Designing a minibinder against a type VI secretion amidase effector

The target was amidase effector protein 4 of the type VI secretion system, from Burkholderiales.

Target sequence: MPHTKHASITSNDVPNSQKRVVVPAITFQELWNSFPPGDPYDDPAYTNQCAIRISVMLHRVRVDMKSFNAKTVRPMAGAMTIGRILLDRKPTATRAEELGTWLQLQPFAGLPKAEKITGADWASKIRGRTGIIQFSGYWTRNGETSSGATGGHIDLWNGSRLTVSGFWSGFATWGRYLGISSFRQQASIFPRAAYSDLAGAKQILFWEIK

Starting binder sequence: MIEVILTFDADGKLSKAIIKHDDDEDTLDAGDVSELLLDDENTIILKDKDGDITTTYTIDQKTKTLTRETD

In silico complex, binder last:
Amino acid sequence: MPHTKHASITSNDVPNSQKRVVVPAITFQELWNSFPPGDPYDDPAYTNQCAIRISVMLHRVRVDMKSFNAKTVRPMAGAMTIGRILLDRKPTATRAEELGTWLQLQPFAGLPKAEKITGADWASKIRGRTGIIQFSGYWTRNGETSSGATGGHIDLWNGSRLTVSGFWSGFATWGRYLGISSFRQQASIFPRAAYSDLAGAKQILFWEIK
Amino acid sequence: MIEVILTFDADGKLSKAIIKHDDDEDTLDAGDVSELLLDDENTIILKDKDGDITTTYTIDQKTKTLTRETD
């Protein structure tokens, strides 16, 4: 008598019936309001926490990342294991490329198929649209290379800008942030070099979330 | 949004599932697979002719997730 797996799956509903289950989409405003500023993980080994910030944002809107694991996401090239930690007992991605692979599986309500927007014109393709954006395979101009690191960034896009995160604070220094009171001033102060570095990315993916 | 429509036959067994997310709609029909099952009201299981699980869809309203796993 073969087995057992079948025997545990017998919960059938009312005969000749139909059941509808709806999970409402997560909105961009919910994501933007839940996005952590700074570095959520207190560990000096993690100097670029862009993936951790997106993960914590998802935790805050009650999306679990249980399916972010080695079964569903292969480790990035050169890594033996997936970059995954537990913050507050919740699965958390530490690498932008692996988090982007998971997002391409569309694991939560409201997340569409990724749109490829690769190219120097990436920002104009998504101006006025809101969502999650991922850049892969760019060179940082800071001269700091984690040896063997290709640039990887994942962030929110609010229609006209990325978040203000540790990625931007390096050389758009605190002196330039003093006196900033409007979005237009922020855009003019961020070095074009940072956006230019992102424009050189091998791949840029966008998930529009409204 | 994620929308799932489950249809049950005269024996109370899952005969069809329509899973809508984004612009995609997956239609799973018991006539097209060896077995189509519903487990714990949130997991849809497809099996091949040998009885092996080929695909699992897990829909969780509390965590707002849809997970598709293939073997």

All the structures and binding effects here came from computation, not measurement.

With F8L and E35R introduced, predicted affinity fell sharply relative to the template, our best design so far, which at this point was the starting binder. L8 kept the backbone hydrogen bonds to target N16 and S17 and packed against S11, while position 35 had no steady contact in either form. But the binder shifted, and its D22 and D24 lost their hold on target K113.

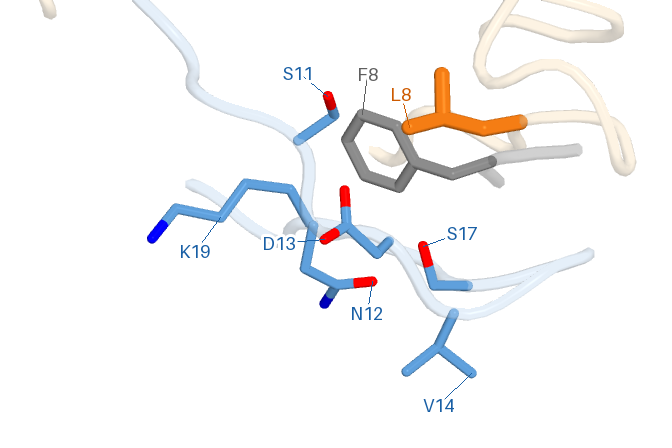
F8L beside target S11, N12, S17 and K19, with the old side chain gray, the new one orange and target residues blue. In every panel, a dashed line is a polar contact in that particular model; only those that persist from model to model count as bonds in the text.

For the candidate with V4F and L37Y, the computed result was much weaker binding. F4 preserved the backbone bond to target V21, and Y37 traded target I9 for H6. Elsewhere, binder K64 lost its bond to target V61. The larger rings may have fitted poorly.

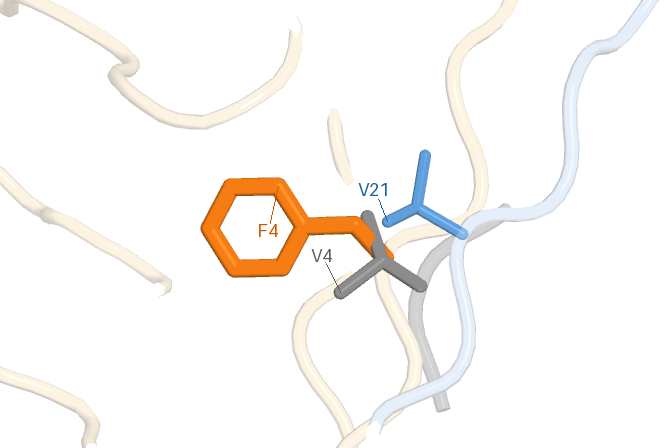
V4F beside target V21.

E3W with I45F appeared to impair predicted binding severely, leaving no reliable pose. Binder E3 had formed a salt bridge with target R20, which tryptophan cannot do. I45 had made no steady target contact, though its replacement could also have mattered.

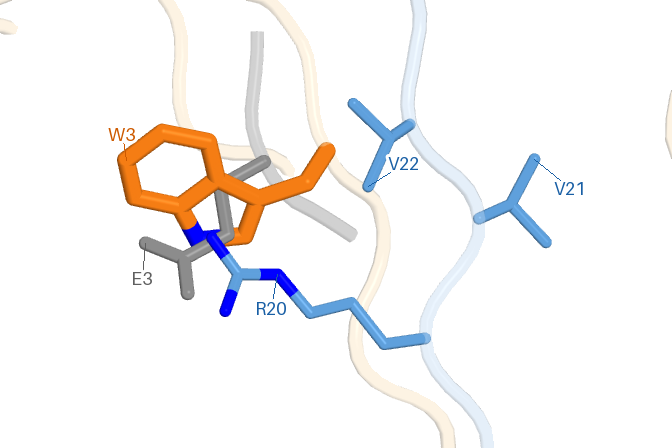
E3W with target R20, V21 and V22.

For the I2V and L14M variant, predicted affinity declined steeply, and the binder could not be placed with confidence. Binder I2 had rested against target V23 and A109, while L14 had no regular partner. The shorter valine perhaps filled that hydrophobic spot less well.

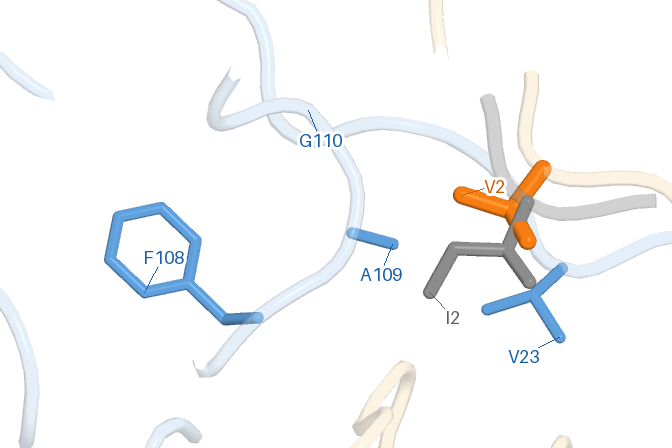
I2V near target V23, F108, A109 and G110.

I5H and T65L sent modelled binding far below the template's, again without a dependable pose. Binder I5 had packed against target Q18, and T65 had only grazed V63, D64, P107 and F108. The pair made one site more polar and the other bulkier, and either could have been responsible.

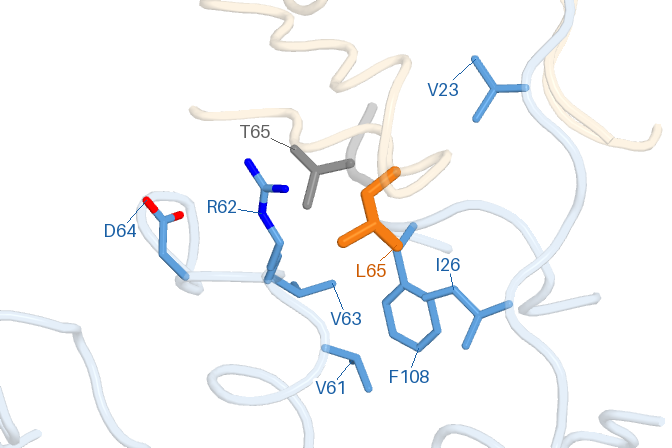
T65L among target V61, R62, V63, D64 and F108.

With G12I and E69D in place, predicted affinity dropped heavily, and no convincing complex emerged. Binder G12 had lain in a loop brushing target N12 and P15, and E69 had paired with target K71. Glycine allows turns that branched isoleucine resists, so loop strain was one possible cause.

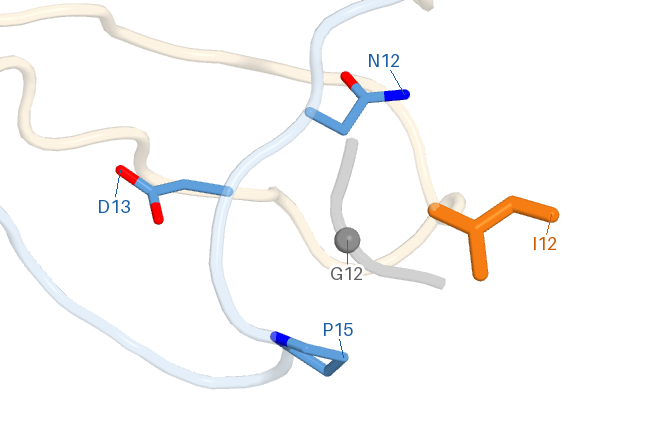
G12I laid onto the template's pose, near target N12, D13 and P15.

Computation gave far weaker binding for M1F with T65L. F1 added target V22 to the methionine's contact with P24, and L65 remained marginal to the interface. Binder D22 and K64, however, lost bonds to the backbone of target K113 and V61. T65L had now appeared in two poor candidates, though never alone.

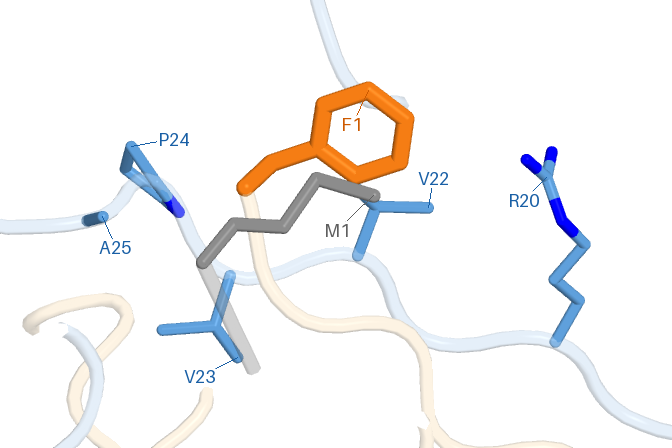
M1F beside target V22, V23 and P24.

F8Y together with K64R appeared to improve predicted binding. Y8 kept its backbone pairing, packed against target S11 and N12, and hydrogen-bonded to the backbone of I9, presumably through its new hydroxyl. R64 retained the lysine's contacts with target V23, I26, V61 and A109, and its longer side chain reached E30 for a salt bridge. Either substitution could have helped, and this candidate became the template.

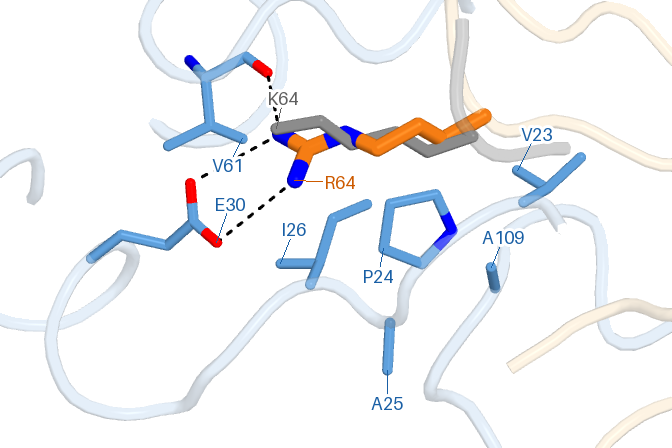
K64R with target V23, I26, E30, V61 and A109.

For the I5L and D22E variant, computed affinity improved. On the binder's first strand, L5 packed against target R20 where isoleucine had met Q18. In the loop, D22 had contacted target G110, whereas E22 gave up a hydrogen bond there and lay along G110, L111 and P112. The extra length may have suited that stretch, and both substitutions were carried forward.

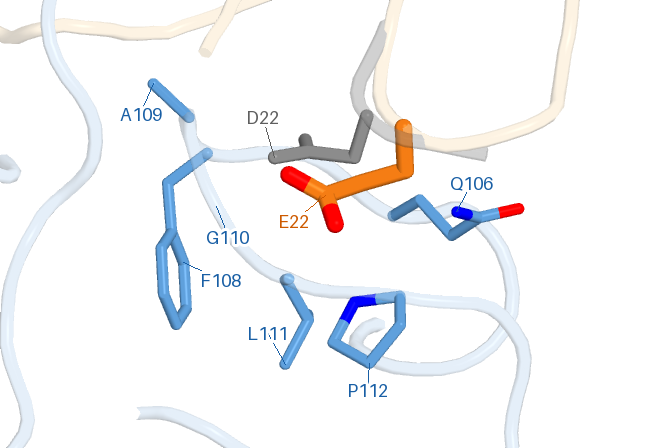
D22E beside target G110, L111 and P112.

I2H and L37E took predicted binding far below that of the new template. H2 still met target V23 and A109, but E37 lost the leucine's contact with target H6. The pose moved, and binder Y8 came away from target I9 and S11. Polar groups were perhaps a poor match for these formerly hydrophobic sites.

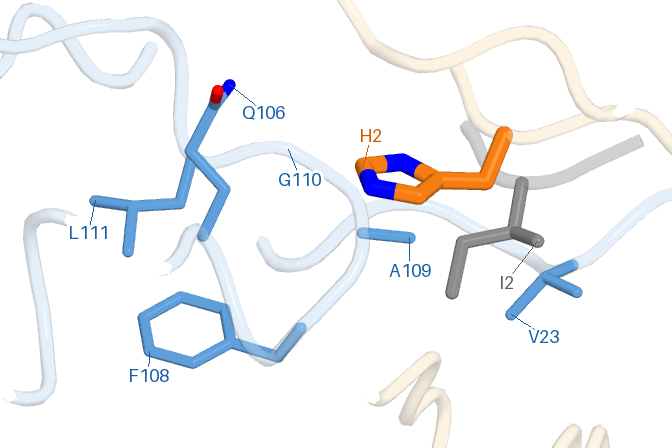
I2H near target V23, F108, A109 and G110.

With L14Y, E35N and T63R introduced, predicted affinity held steady. Y14 engaged target T10 as leucine had, and position 35 stayed out of contact. R63 added a salt bridge to target D64, but binder R64 lost its bond to target V61, possibly offsetting the gain. The template stayed as it was.

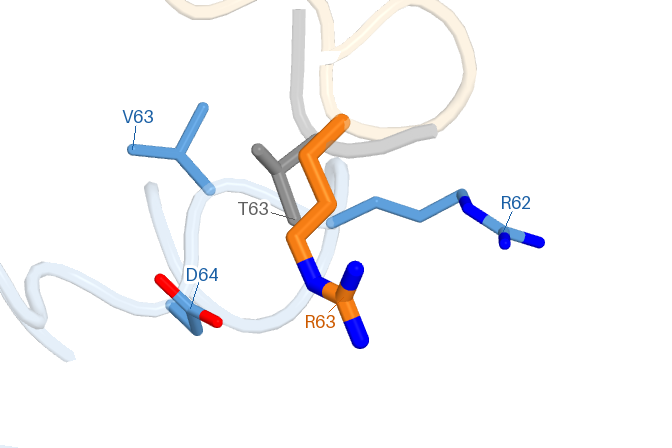
T63R with target R62, V63 and D64.

The computed effect of V4H with E69D was much weaker binding. H4 kept the backbone bond to target V21, and D69 made a salt bridge with K71 that the template lacked. Yet binder Y8, G12 and L14 lost bonds to the target loop spanning I9 to N12, which may have mattered more.

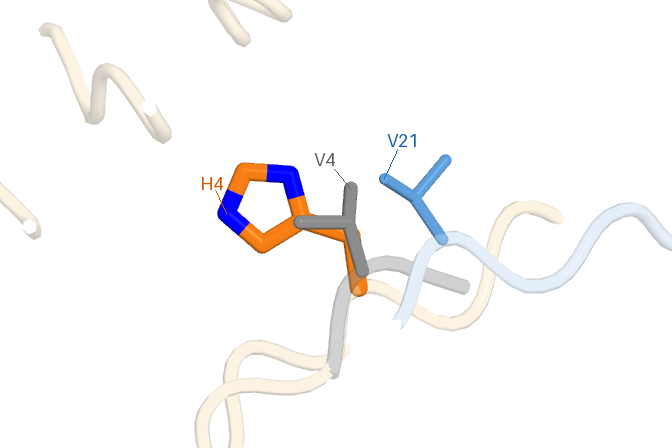
V4H beside target V21.

K13L with E69Q appeared to have no real effect on predicted binding, and neither was kept. L13 only skimmed target T10 and S11, as lysine had, while Q69 made a faint approach to target K71. Both charges seemed dispensable in this template.

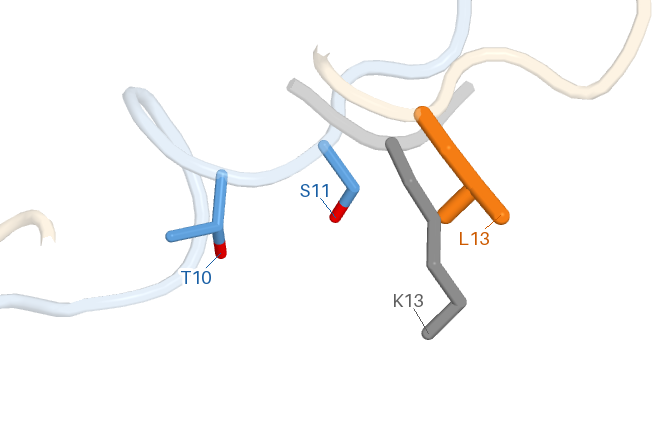
K13L near target T10 and S11.

For the E22D and T65S variant, modelled affinity declined. D22 hydrogen-bonded to target Q106 and K113 and still touched P112, but no longer covered G110 and L111. S65 stayed as peripheral as threonine. Although two residues changed, this agreed with the earlier hint that glutamate suited binder position 22.

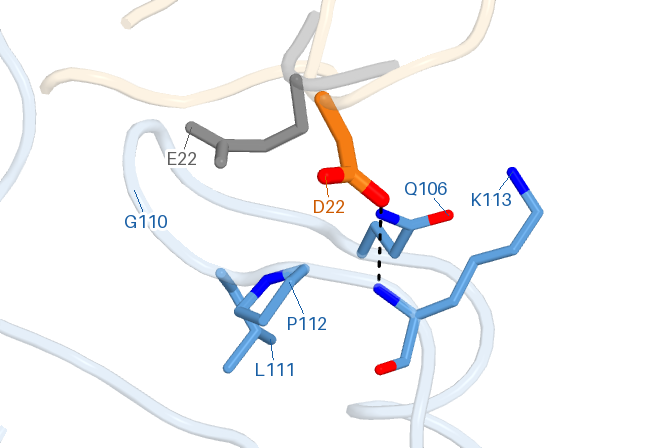
E22D with target Q106, G110, L111, P112 and K113.

L37I and Q61F left predicted binding level with the template's. F61 added target A7, S8 and I9 to the glutamine's contacts with V21 and V23. Meanwhile, I37 lost target H6, and binder L6 and Y8 lost their links to target I9. The gains and losses seemingly balanced, and the template stood.

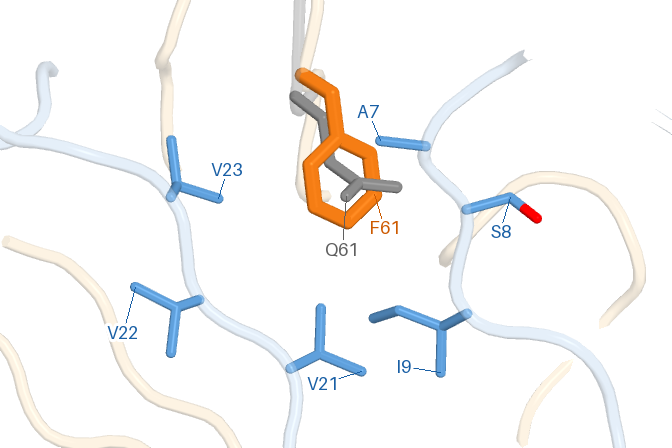
Q61F among target A7, S8, I9, V21 and V23.

With M1L, L6A and D39H introduced, predicted affinity fell. L1 reproduced the methionine's packing on target V22 and P24, and position 39 remained without a partner. A6 kept the backbone bond to target K19 but no longer reached I9, and binder L14 let go of target T10. Looser packing on that loop was a plausible cause.

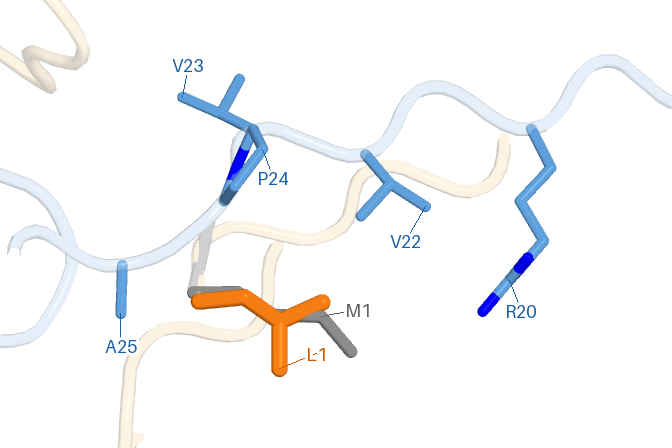
M1L beside target V22, V23 and P24.

For H21N, V33G and D60N together, computation gave tighter binding. N21 kept the histidine's bonds to the backbone of target Q106, F108 and G110, gave up packing on Q106 and A109, and bonded to Q106 through its own backbone. Its compact amide may have suited this loop. Position 33 had no steady contact before or after, while N60 removed a negative charge and came faintly into touch with the acidic target D64. No single substitution could be credited, and all three entered the template.

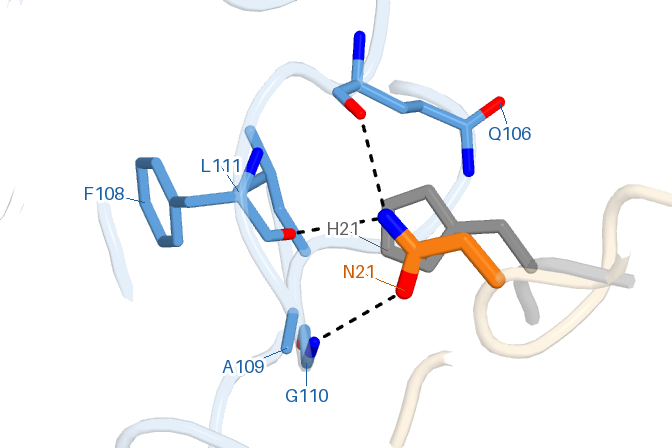
H21N with target Q106, F108, A109 and G110.

E3W with E22K appeared to impair predicted binding greatly. W3 packed against target R20 and V22 but sacrificed the salt bridge to R20. K22 retained only P112 of the glutamate's partners, and the neighbouring binder N21 lost bonds to target Q106 and F108. Losing acidic groups near target R20 and K113 may have been costly, and the template was retained.

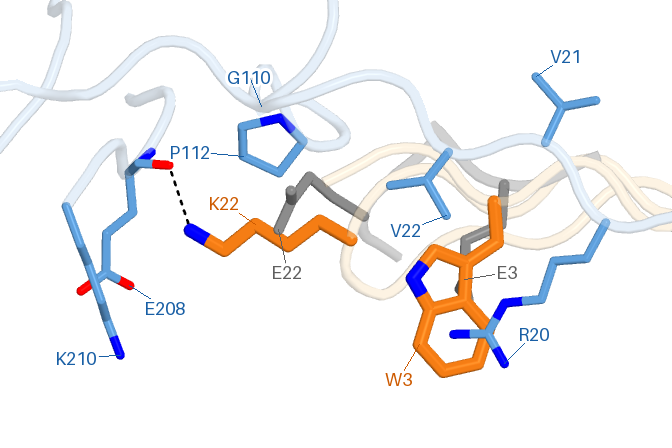
E22K and E3W with target R20, V22, G110, P112, E208 and K210.

The best design overall therefore carried I5L, F8Y, H21N, D22E, V33G, D60N and K64R. It had a confidently modelled interface and was predicted to bind far better than the starting binder.

Final binder sequence: MIEVLLTYDADGKLSKAIIKNEDDEDTLDAGDGSELLLDDENTIILKDKDGDITTTYTINQKTRTLTRETD

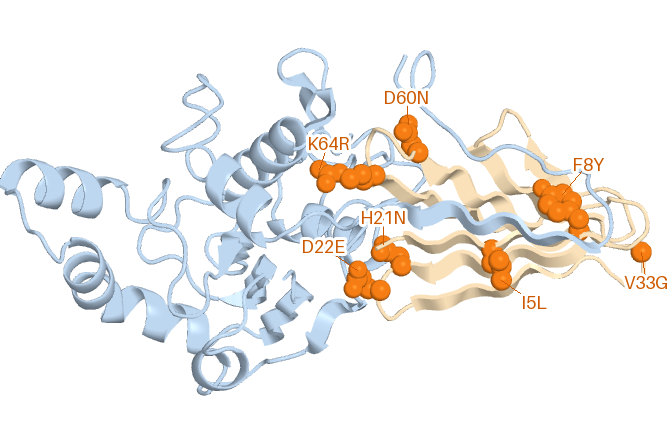
The final complex, with the target pale blue, the binder pale orange and side chains that differ from the start as orange spheres.

So what did this target want? Because substitutions always came in groups, each preference is an inference. The predictions favored a binder strand, residues 2 to 9, paired backbone to backbone with the target strand from N16 to V23. Along it, they favored isoleucine at 2 against target V23 and A109, glutamate at 3 opposite R20, a small valine at 4, leucine at 5 and 6, and tyrosine at 8 against S11 and N12.

Facing target Q106 to K113, they favored asparagine at binder position 21 to bond with the backbone, glutamate at 22 to lie along the loop, and aspartate at 24 to pair with K113. At binder position 64, they favored arginine, long enough to pack against target V23 and I26 and still reach E30.

The predictions argued against rings at binder positions 3 and 4, shorter or polar residues at 2, and tyrosine or glutamate at 37. Candidates that replaced binder G12 or T65, shortened L6, put lysine at 22 or put aspartate at 69 also fared worse. An added salt bridge or broader packing was not enough in itself to raise predicted affinity when contacts elsewhere gave way.